Mutating a nanobody against a DjlA domain protein

The target, a co-chaperone DjlA N-terminal domain-containing protein from Erysipelotrichaceae, possibly one domain of it: MDDQEKRAYAEAILYAANRETGVSSSEFDYFEDFCRKQQMSGEEMREISAEITEGSRTLSEILCSIQNPESQRRLLYDLACMCDTDAGISETELQFLNEVSQMLKIDERTSKEIIRIAQALTMLERQRDRLISGEE

The starting nanobody: EVQLVESGGGVVQPGGSLRLSCVASRITDSDYWMAWYRQTPGNQRDWLATIFSDGFTFYADSVKGRFTVSRDNAKNTVYLQMNSLRPEDTALYYCRDYDDTYWGQGTLVTVSS

Computed backbone of the complex, before any changes:
């Protein structure tokens, strides 16, 4: 991923996290983890945080900078994982994911499969964690 | 290599307020941000708020409007003002910068009637 695409990817993550009632702890952890793995600076994180909270870039402008098809599909997967809680993906979250998919021009069949796979993997991870901790 | 020391915890009734302090052993460059976290037993640490070197702030939805983070660069100190405290805010509170892999001992906040 080049520098422009990395930044747009991080912007998309935080945009998705901030779109309703604000950013949860787990959503911020996802954003921070991505930024650390991409070796982004604290200044870059500050700039992205300000852009998203001020609403200075639209979702369309952000996604337009993500042109690599692999990055586009991975972004949809990552956003689906962020949306998928113990209660599942809500109707409003699913509408958002479909909007992202359409803007990224991912065909409907592929989008549904990506979202389904994200749900299955997060469910299995939760089952694994419950078994290891001894919870039912 | 920055060491952060938390203080200001205590026991307070629901609806009360506390101000926590985080003192850095040394100041590093303007790219650094500092963040507050809290942890209850058996759970992962939860991010609460971040303050950047220029004073820009960012809050978790669970505390937005009740908690305020601020900094005093002359004193190498970051503060967490906690208002309208609830029993669920009972936790061990930590501060940390972006590059720090070290967690201090934290400062305990207990909210009980």
């Amino acid at each position: 991923m080049d520098d422009q695409e990395k930044r747009a990817y991080a912007e998309a993550i935080l945009y998705a996290a901030n779109r309703e009632t604000g950013v949860s702890s787990s959503e911020f952890d996802y954003f921070e983890d991505f930024c650390r793995k991409q070796q982004m600076s604290g200044e870059e994180m500050r700039e992205i945080s300000a852009e998203i909270t001020e609403g200075s870039r639209t979702l369309s402008e952000i996604l337009c900078s993500i042109q690599n098809p692999e990055s586009q599909r991975r972004l949809l997967y990552d956003l689906a994982c962020m949306c998928d809680t113990d209660a599942g993906i809500s109707e409003t979250e699913l509408q958002f994911l479909n909007e992202v998919s359409q803007m990224l021009k991912i065909d409907e069949r592929t989008s549904k499969e990506i979202i389904r796979i994200a749900q299955a993997l997060t469910m299995l991870e939760r089952q694994r964690d419950r078994l290891i901790s001894g919870e039912e | 290599e920055v060491q952060l020391v938390e203080s200001g915890g205590g026991v307070v009734q629901p609806g009360g307020s506390l101000r926590l302090s985080c003192v850095a052993s040394r100041i590093t460059d303007s790219d650094y941000w500092m963040a507050w976290y809290r942890q209850t037993p058996g759970n992962q640490r939860d991010w609460l708020a971040t303050i950047f070197s220029d004073g820009f702030t960012f809050y978790a939805d669970s505390v937005k409007g009740r908690f305020t983070v601020s900094r005093d660069n002359a004193k190498n100190t970051v503060y967490l003002q906690m208002n309208s405290l609830r029993p669920e805010d009972t936790a061990l509170y930590y501060c940390r910068d972006y590059d720090d892999t070290y967690w201090g001992q934290g400062t305990l906040v207990t909210v009980s009637s």

Residues are numbered sequentially along each chain, not by an antibody scheme. All structures and binding outcomes here are computed, not measured.

The site is mostly helical. The target's Phe28 and Met45 offer hydrophobic surface, Glu32 a negative charge, and Arg36 and Arg46 positive charges, while its loops at 22–24 and 40–41 expose backbone. Each round mutates the incumbent, the best nanobody so far, and is judged against it.

Round 1. What happens with Trp33Arg + Phe56Arg, in CDR1 and CDR2?

Result: The pair is expected to hurt. Trp33 lies against the target's Glu32 and Met45; Arg33 forms a salt bridge with Glu32 but approaches the like-charged Arg36. Arg56 reaches the target's Glu54, giving up the ring's contacts with Arg46 and Ser49. The new salt bridges apparently do not repay the lost aromatic packing.

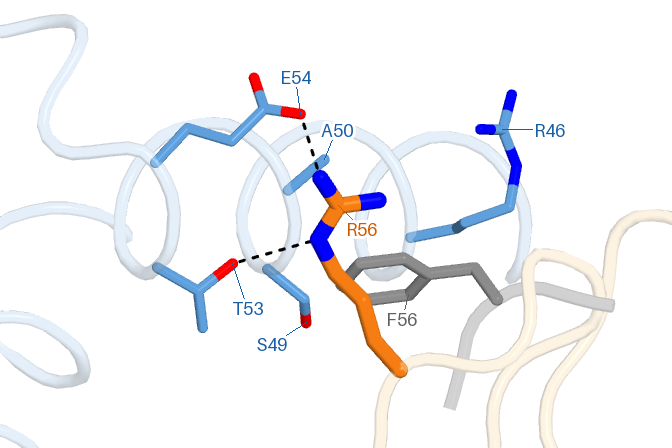
Phe56Arg near the target's Arg46, Ala50 and Glu54, with the old side chain gray, the new one orange and target residues blue. In every panel, a dashed line is a polar contact in that particular model; the text follows the consensus of the predictions, so the two can differ.

Round 2. How does Asp54Arg + Phe58Leu + Tyr98Phe, spanning CDR2 and CDR3, compare?

Result: This is a large predicted loss, with no reliable model of the complex. Asp54 pairs with the target's Arg46, which an arginine would likely repel. Phe98 lacks the hydroxyl that lets Tyr98 bond to the target's Met40 backbone, and Leu58 shrinks another contact residue. This round cannot separate their effects.

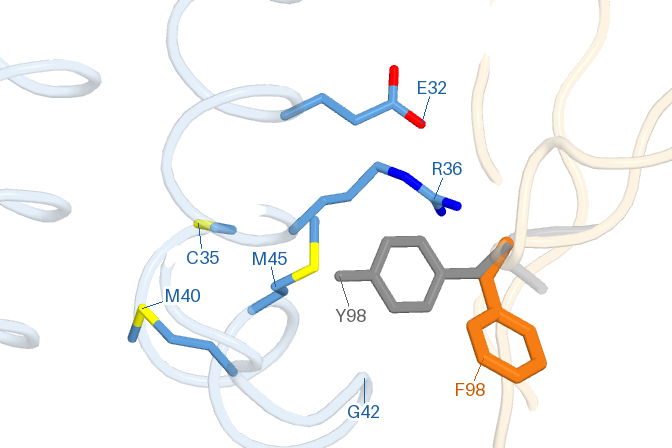
Tyr98Phe beside the target's Arg36, Met40 and Met45.

Round 3. What about Phe58Leu alone?

Result: Computed binding goes up, and this becomes the incumbent. Phe58 touches the target's Leu14, Val23 and Phe28, whereas Leu58 rests against Ser49. The contacts do not explain the gain, though the smaller side chain may fit more easily. Round 2's loss now points to its other mutations.

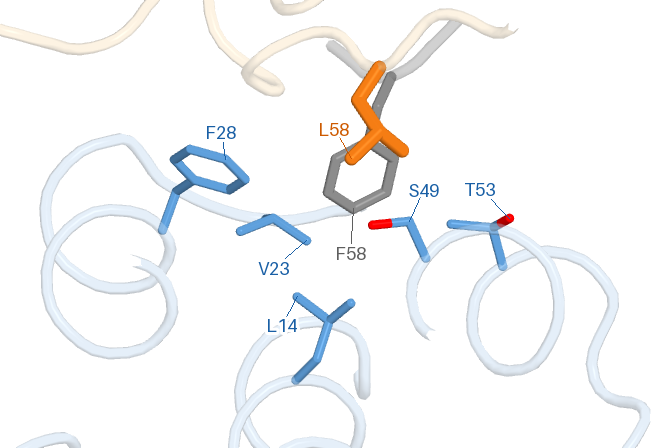
Phe58Leu among the target's Leu14, Val23, Phe28 and Ser49.

Round 4. How does Trp33Thr + Tyr98Trp + Thr101Asp, in CDR1 and CDR3, fare?

Result: The combination is expected to enhance affinity, and all three mutations carry forward. Thr33 withdraws from the target's Glu32 and Met45. Trp98 loses the Met40 backbone bond but hydrogen-bonds to Glu32 and reaches Cys35. Asp101 meets the target's Arg36, where Thr101 had no lasting contact, and the binder's Arg96 gains a salt bridge to Glu32. Removing Trp33 may make room for CDR3, but no mutation can be credited alone.

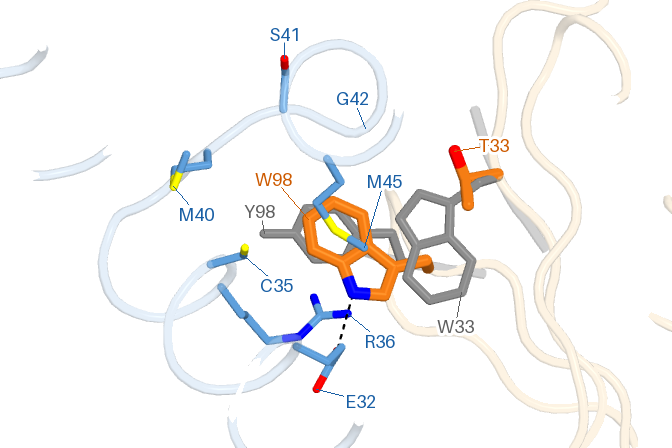
Tyr98Trp and Trp33Thr near the target's Glu32, Cys35, Arg36 and Met45.

Round 5. What follows from Leu58Phe + Trp98Phe + Asp101Thr?

Result: Computed binding drops sharply. Phe58 regains its old contacts, reversing round 3. Phe98 cannot hydrogen-bond through its side chain to the target's Glu32 and no longer touches Ser41 or Gly42, while Thr101 lets go of Arg36. Each could contribute.

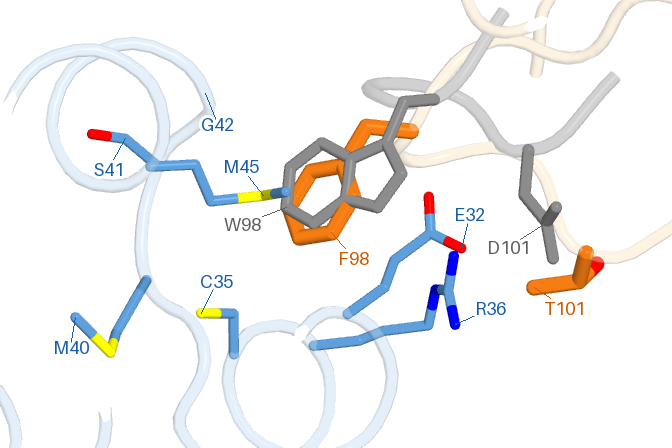
Trp98Phe and Asp101Thr by the target's Glu32, Arg36 and Gly42.

Round 6. What does Thr33Asp + Phe52Leu + Phe56His do?

Result: It is predicted to be strongly deleterious, and no dependable binding pose emerges. In the incumbent, the CDR2 rings Phe52 and Phe56 together cover the target's Met45, Arg46, Ser49 and Ala50. Smaller or more polar replacements plausibly weaken that cover, and Asp33 may add a charge near the target's Glu32.

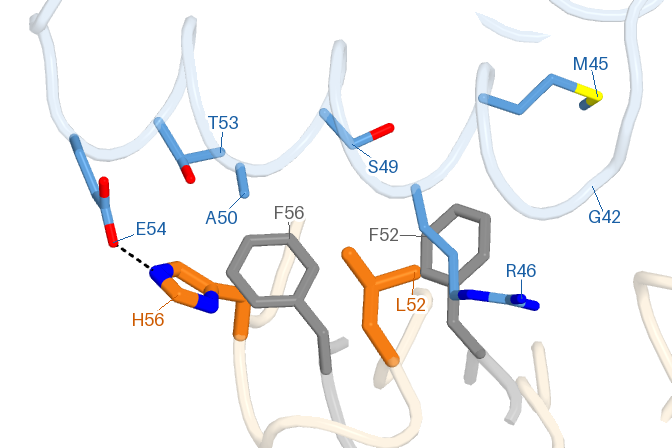
Phe56His and Phe52Leu along the target's Met45, Arg46, Ser49 and Ala50.

Round 7. What is the effect of Ser30Asp in CDR1?

Result: The mutation is predicted to be neutral, and the incumbent stays. Neither side chain holds a contact with the target, so the new charge presumably faces solvent.

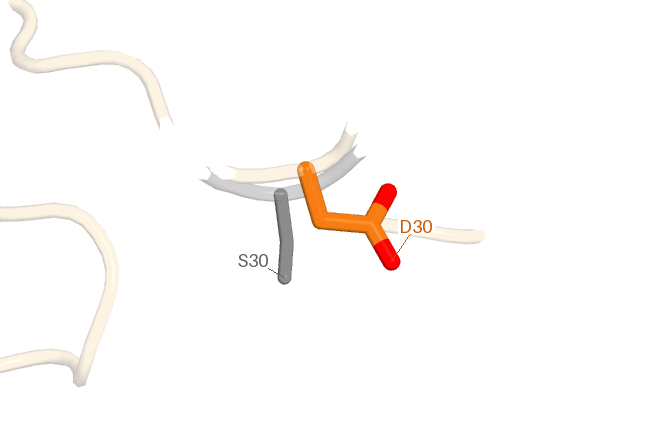
Ser30Asp, with no target residue close enough to draw.

Round 8. How does Phe52Leu + Asp54Glu in CDR2 turn out?

Result: It is expected to reduce affinity greatly. Leu52 keeps the target's Met45 and Arg46 but loses Ser49. Glu54 still touches Arg46, yet the salt bridge disappears, suggesting that length matters as well as charge. Elsewhere, the binder's Ser53 gains a hydrogen bond to Arg46, while its Trp98 slips off Ser41 and Gly42.

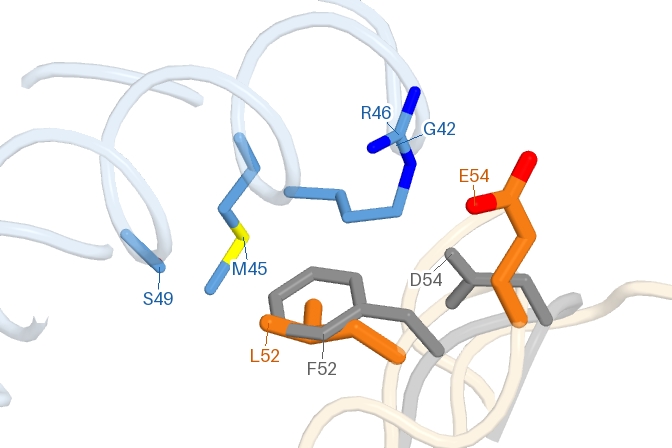
Phe52Leu and Asp54Glu beside the target's Met45, Arg46 and Ser49.

Round 9. What comes of Phe56Arg + Arg96Ala + Asp99Gln, across CDR2 and CDR3?

Result: The predicted loss is large. Arg56 again pairs with the target's Glu54, but sits close to the positive Arg46 that Phe56 packs against. Ala96 forfeits the salt bridge to the target's Glu32, and the binder's Trp98 loses its hydrogen bond there too. Gln99, like Asp99, only grazes the target, so it seems the least likely cause.

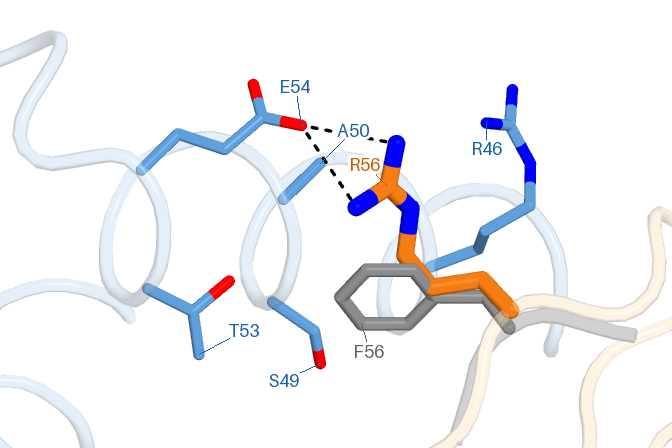
Phe56Arg near the target's Arg46, Ser49 and Glu54.

Round 10. Where does Phe52Trp + Leu58Glu lead?

Result: Computed binding goes down. Trp52 adds a hydrogen bond to the target's Gly42 backbone but leaves Ser49. Glu58 keeps Leu58's contact with Ser49 and bonds to Thr53. The added bonds may not cover the cost of partly burying a charge or fitting a larger ring.

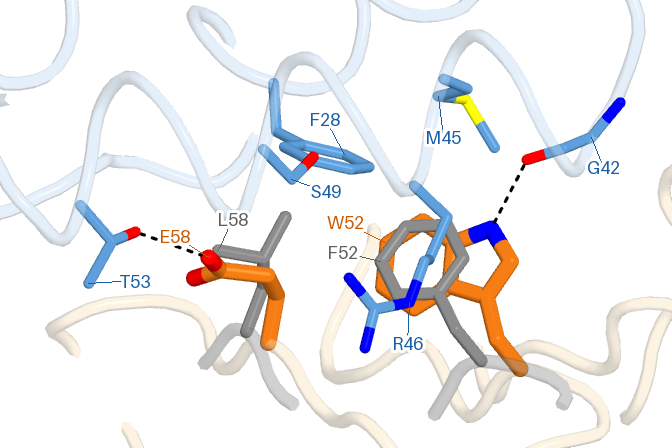
Phe52Trp and Leu58Glu with the target's Gly42, Met45, Ser49 and Thr53.

Round 11. And Thr33Phe + Phe56Asn + Leu58Glu?

Result: These are expected to hurt badly, and the complex cannot be modelled with confidence. Polar residues replace the hydrophobic ones facing the target's Ser49 and Ala50, while Phe33 returns bulk to a position that only brushed Gly42. Lost packing and crowding are both possible causes.

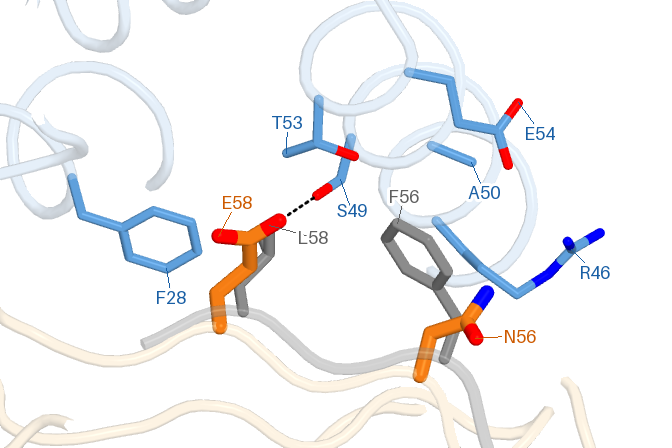
Phe56Asn and Leu58Glu near the target's Arg46, Ser49, Ala50 and Thr53.

Round 12. What does Tyr32Asp in the binder's CDR1 bring?

Result: Computed binding is essentially unchanged, and the mutation is not kept. Neither residue engages the target steadily, which probably explains why so different a side chain is tolerated.

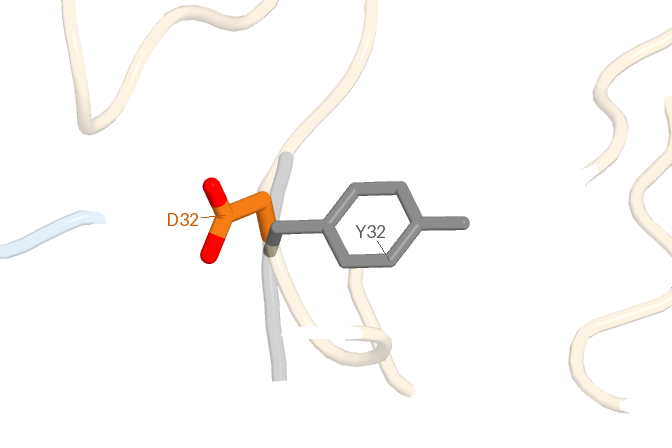
Tyr32Asp, with no target residue near enough to show.

Round 13. How does Asp54Ala + Leu58Phe compare?

Result: A large predicted loss follows, without a trustworthy pose. Ala54 cannot form the salt bridge to the target's Arg46, and Phe58 restores the side chain disfavored in round 3. The two may compound each other.

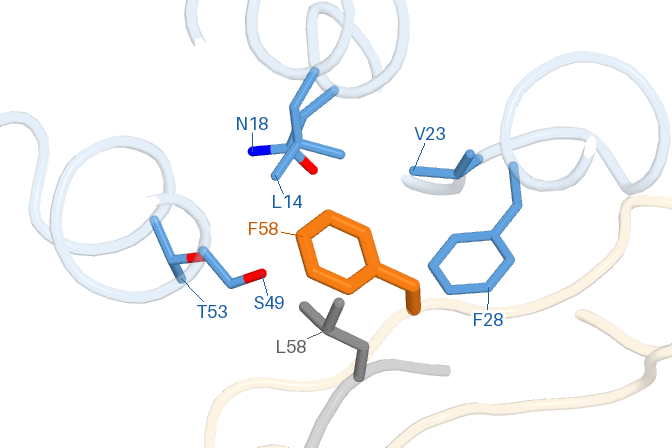
Leu58Phe among the target's Leu14, Val23, Phe28 and Ser49.

Round 14. What happens with Phe52Glu + Asp54Gly + Leu58Ser?

Result: The set is predicted to be strongly deleterious, and the binder finds no convincing placement. It replaces the ring on the target's Met45 with a charge, removes the partner of Arg46 and shortens the side chain facing Ser49. CDR2 probably retains too little that complements this helix.

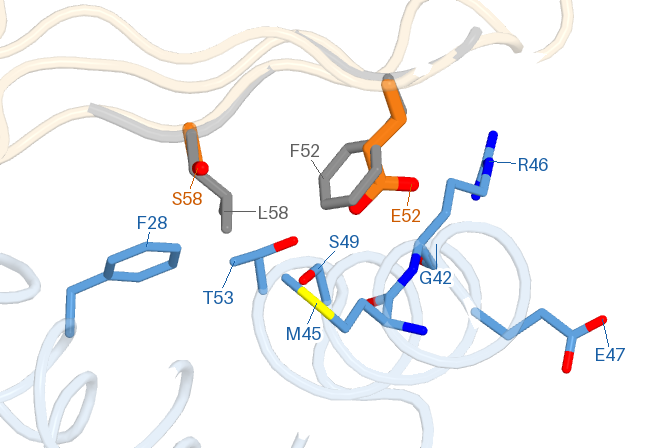
Phe52Glu and Leu58Ser, laid onto the earlier design's pose, near the target's Met45, Arg46 and Ser49.

Round 15. What about Thr50Ile + Trp98Tyr, in CDR2 and CDR3?

Result: The pair is expected to help and becomes the incumbent. Thr50 only skims the target's Phe28, whereas the larger, nonpolar Ile50 packs against it. Tyr98 gives up the Cys35 contact and the hydrogen bond to Glu32 but recovers the bond to the Met40 backbone. In this incumbent, the binder's Asp99 also bonds to the Gly42 backbone, and its Asp101 forms a salt bridge with Arg36. Either mutation, or both, could account for the gain.

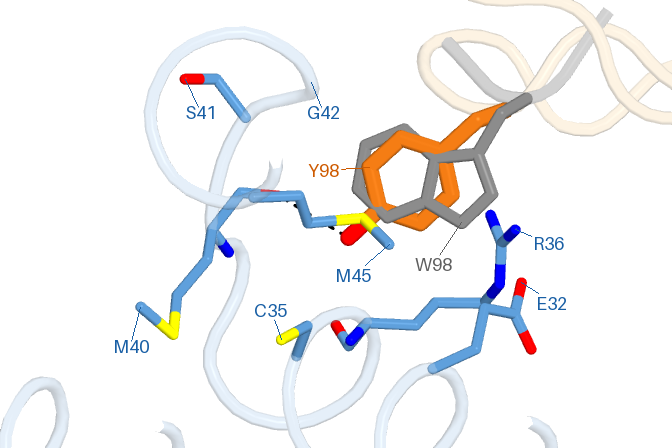
Trp98Tyr beside the target's Glu32, Arg36, Met40 and Met45.

Round 16. What does Asp99His + Asp101Trp in CDR3 do?

Result: It is expected to reduce affinity. His99 loses the bond to the target's Gly42, and Trp101 lies against Glu32 and Arg36 without the salt bridge. The binder's Tyr98 now bonds to Glu32 but releases Arg36 and Met40, suggesting that the aspartates help position the loop.

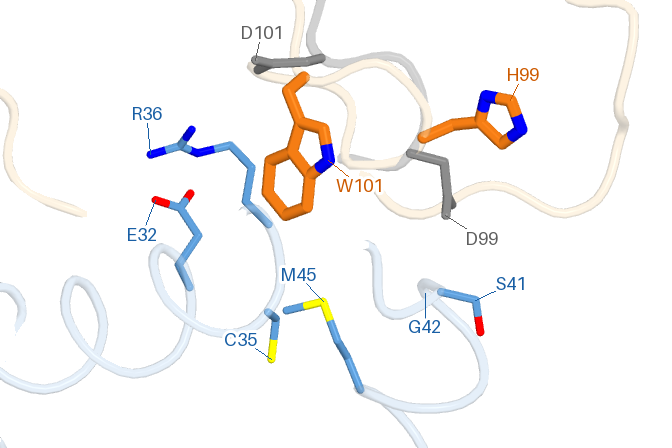
Asp101Trp and Asp99His near the target's Glu32, Arg36 and Gly42.

The best design overall comes from round 15 and carries Trp33Thr + Thr50Ile + Phe58Leu + Thr101Asp. Its predicted binding is far better than the start's, and its interface is modelled with confidence.

Its sequence: EVQLVESGGGVVQPGGSLRLSCVASRITDSDYTMAWYRQTPGNQRDWLAIIFSDGFTLYADSVKGRFTVSRDNAKNTVYLQMNSLRPEDTALYYCRDYDDDYWGQGTLVTVSS

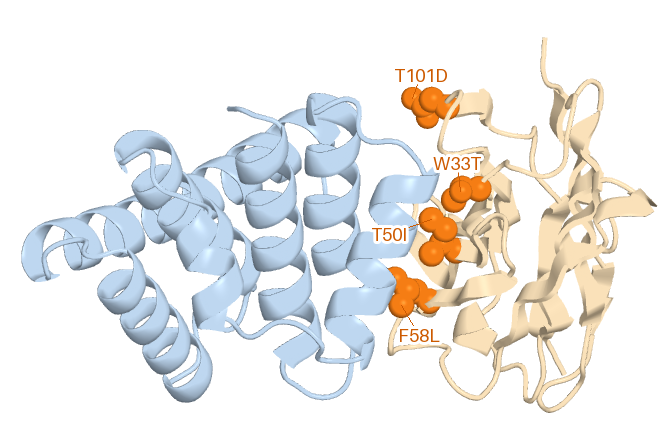
The final complex, with the target pale blue, the binder pale orange and side chains that differ from the start as orange spheres.

What does this target want from a binder? In CDR2, the predictions favor phenylalanines at 52 and 56 over the target's Met45 to Ala50, a short aspartate at 54 for Arg46, and leucine rather than phenylalanine at 58. Ile50 and the framework's Trp47 supply hydrophobic cover for the target's Phe28, while the framework's Asp61 pairs with Val23 through the backbone.

In CDR3, the predictions favor an aromatic residue at 98 that can donate a hydrogen bond, tyrosine in the best design. Around it, Arg96 complements the target's Glu32, Asp99 its Gly42 backbone and Asp101 its Arg36. A small residue at the binder's position 33 accompanies this arrangement, while aspartate at its position 30 or 32 makes little computed difference.

The modelled losses argue against positive charge beside the target's Arg46, trading CDR2's hydrophobic packing for polar contacts, and removing the aspartates that meet the target's arginines. Most of these preferences come from combined mutations, and only Leu58's predicted benefit is isolated.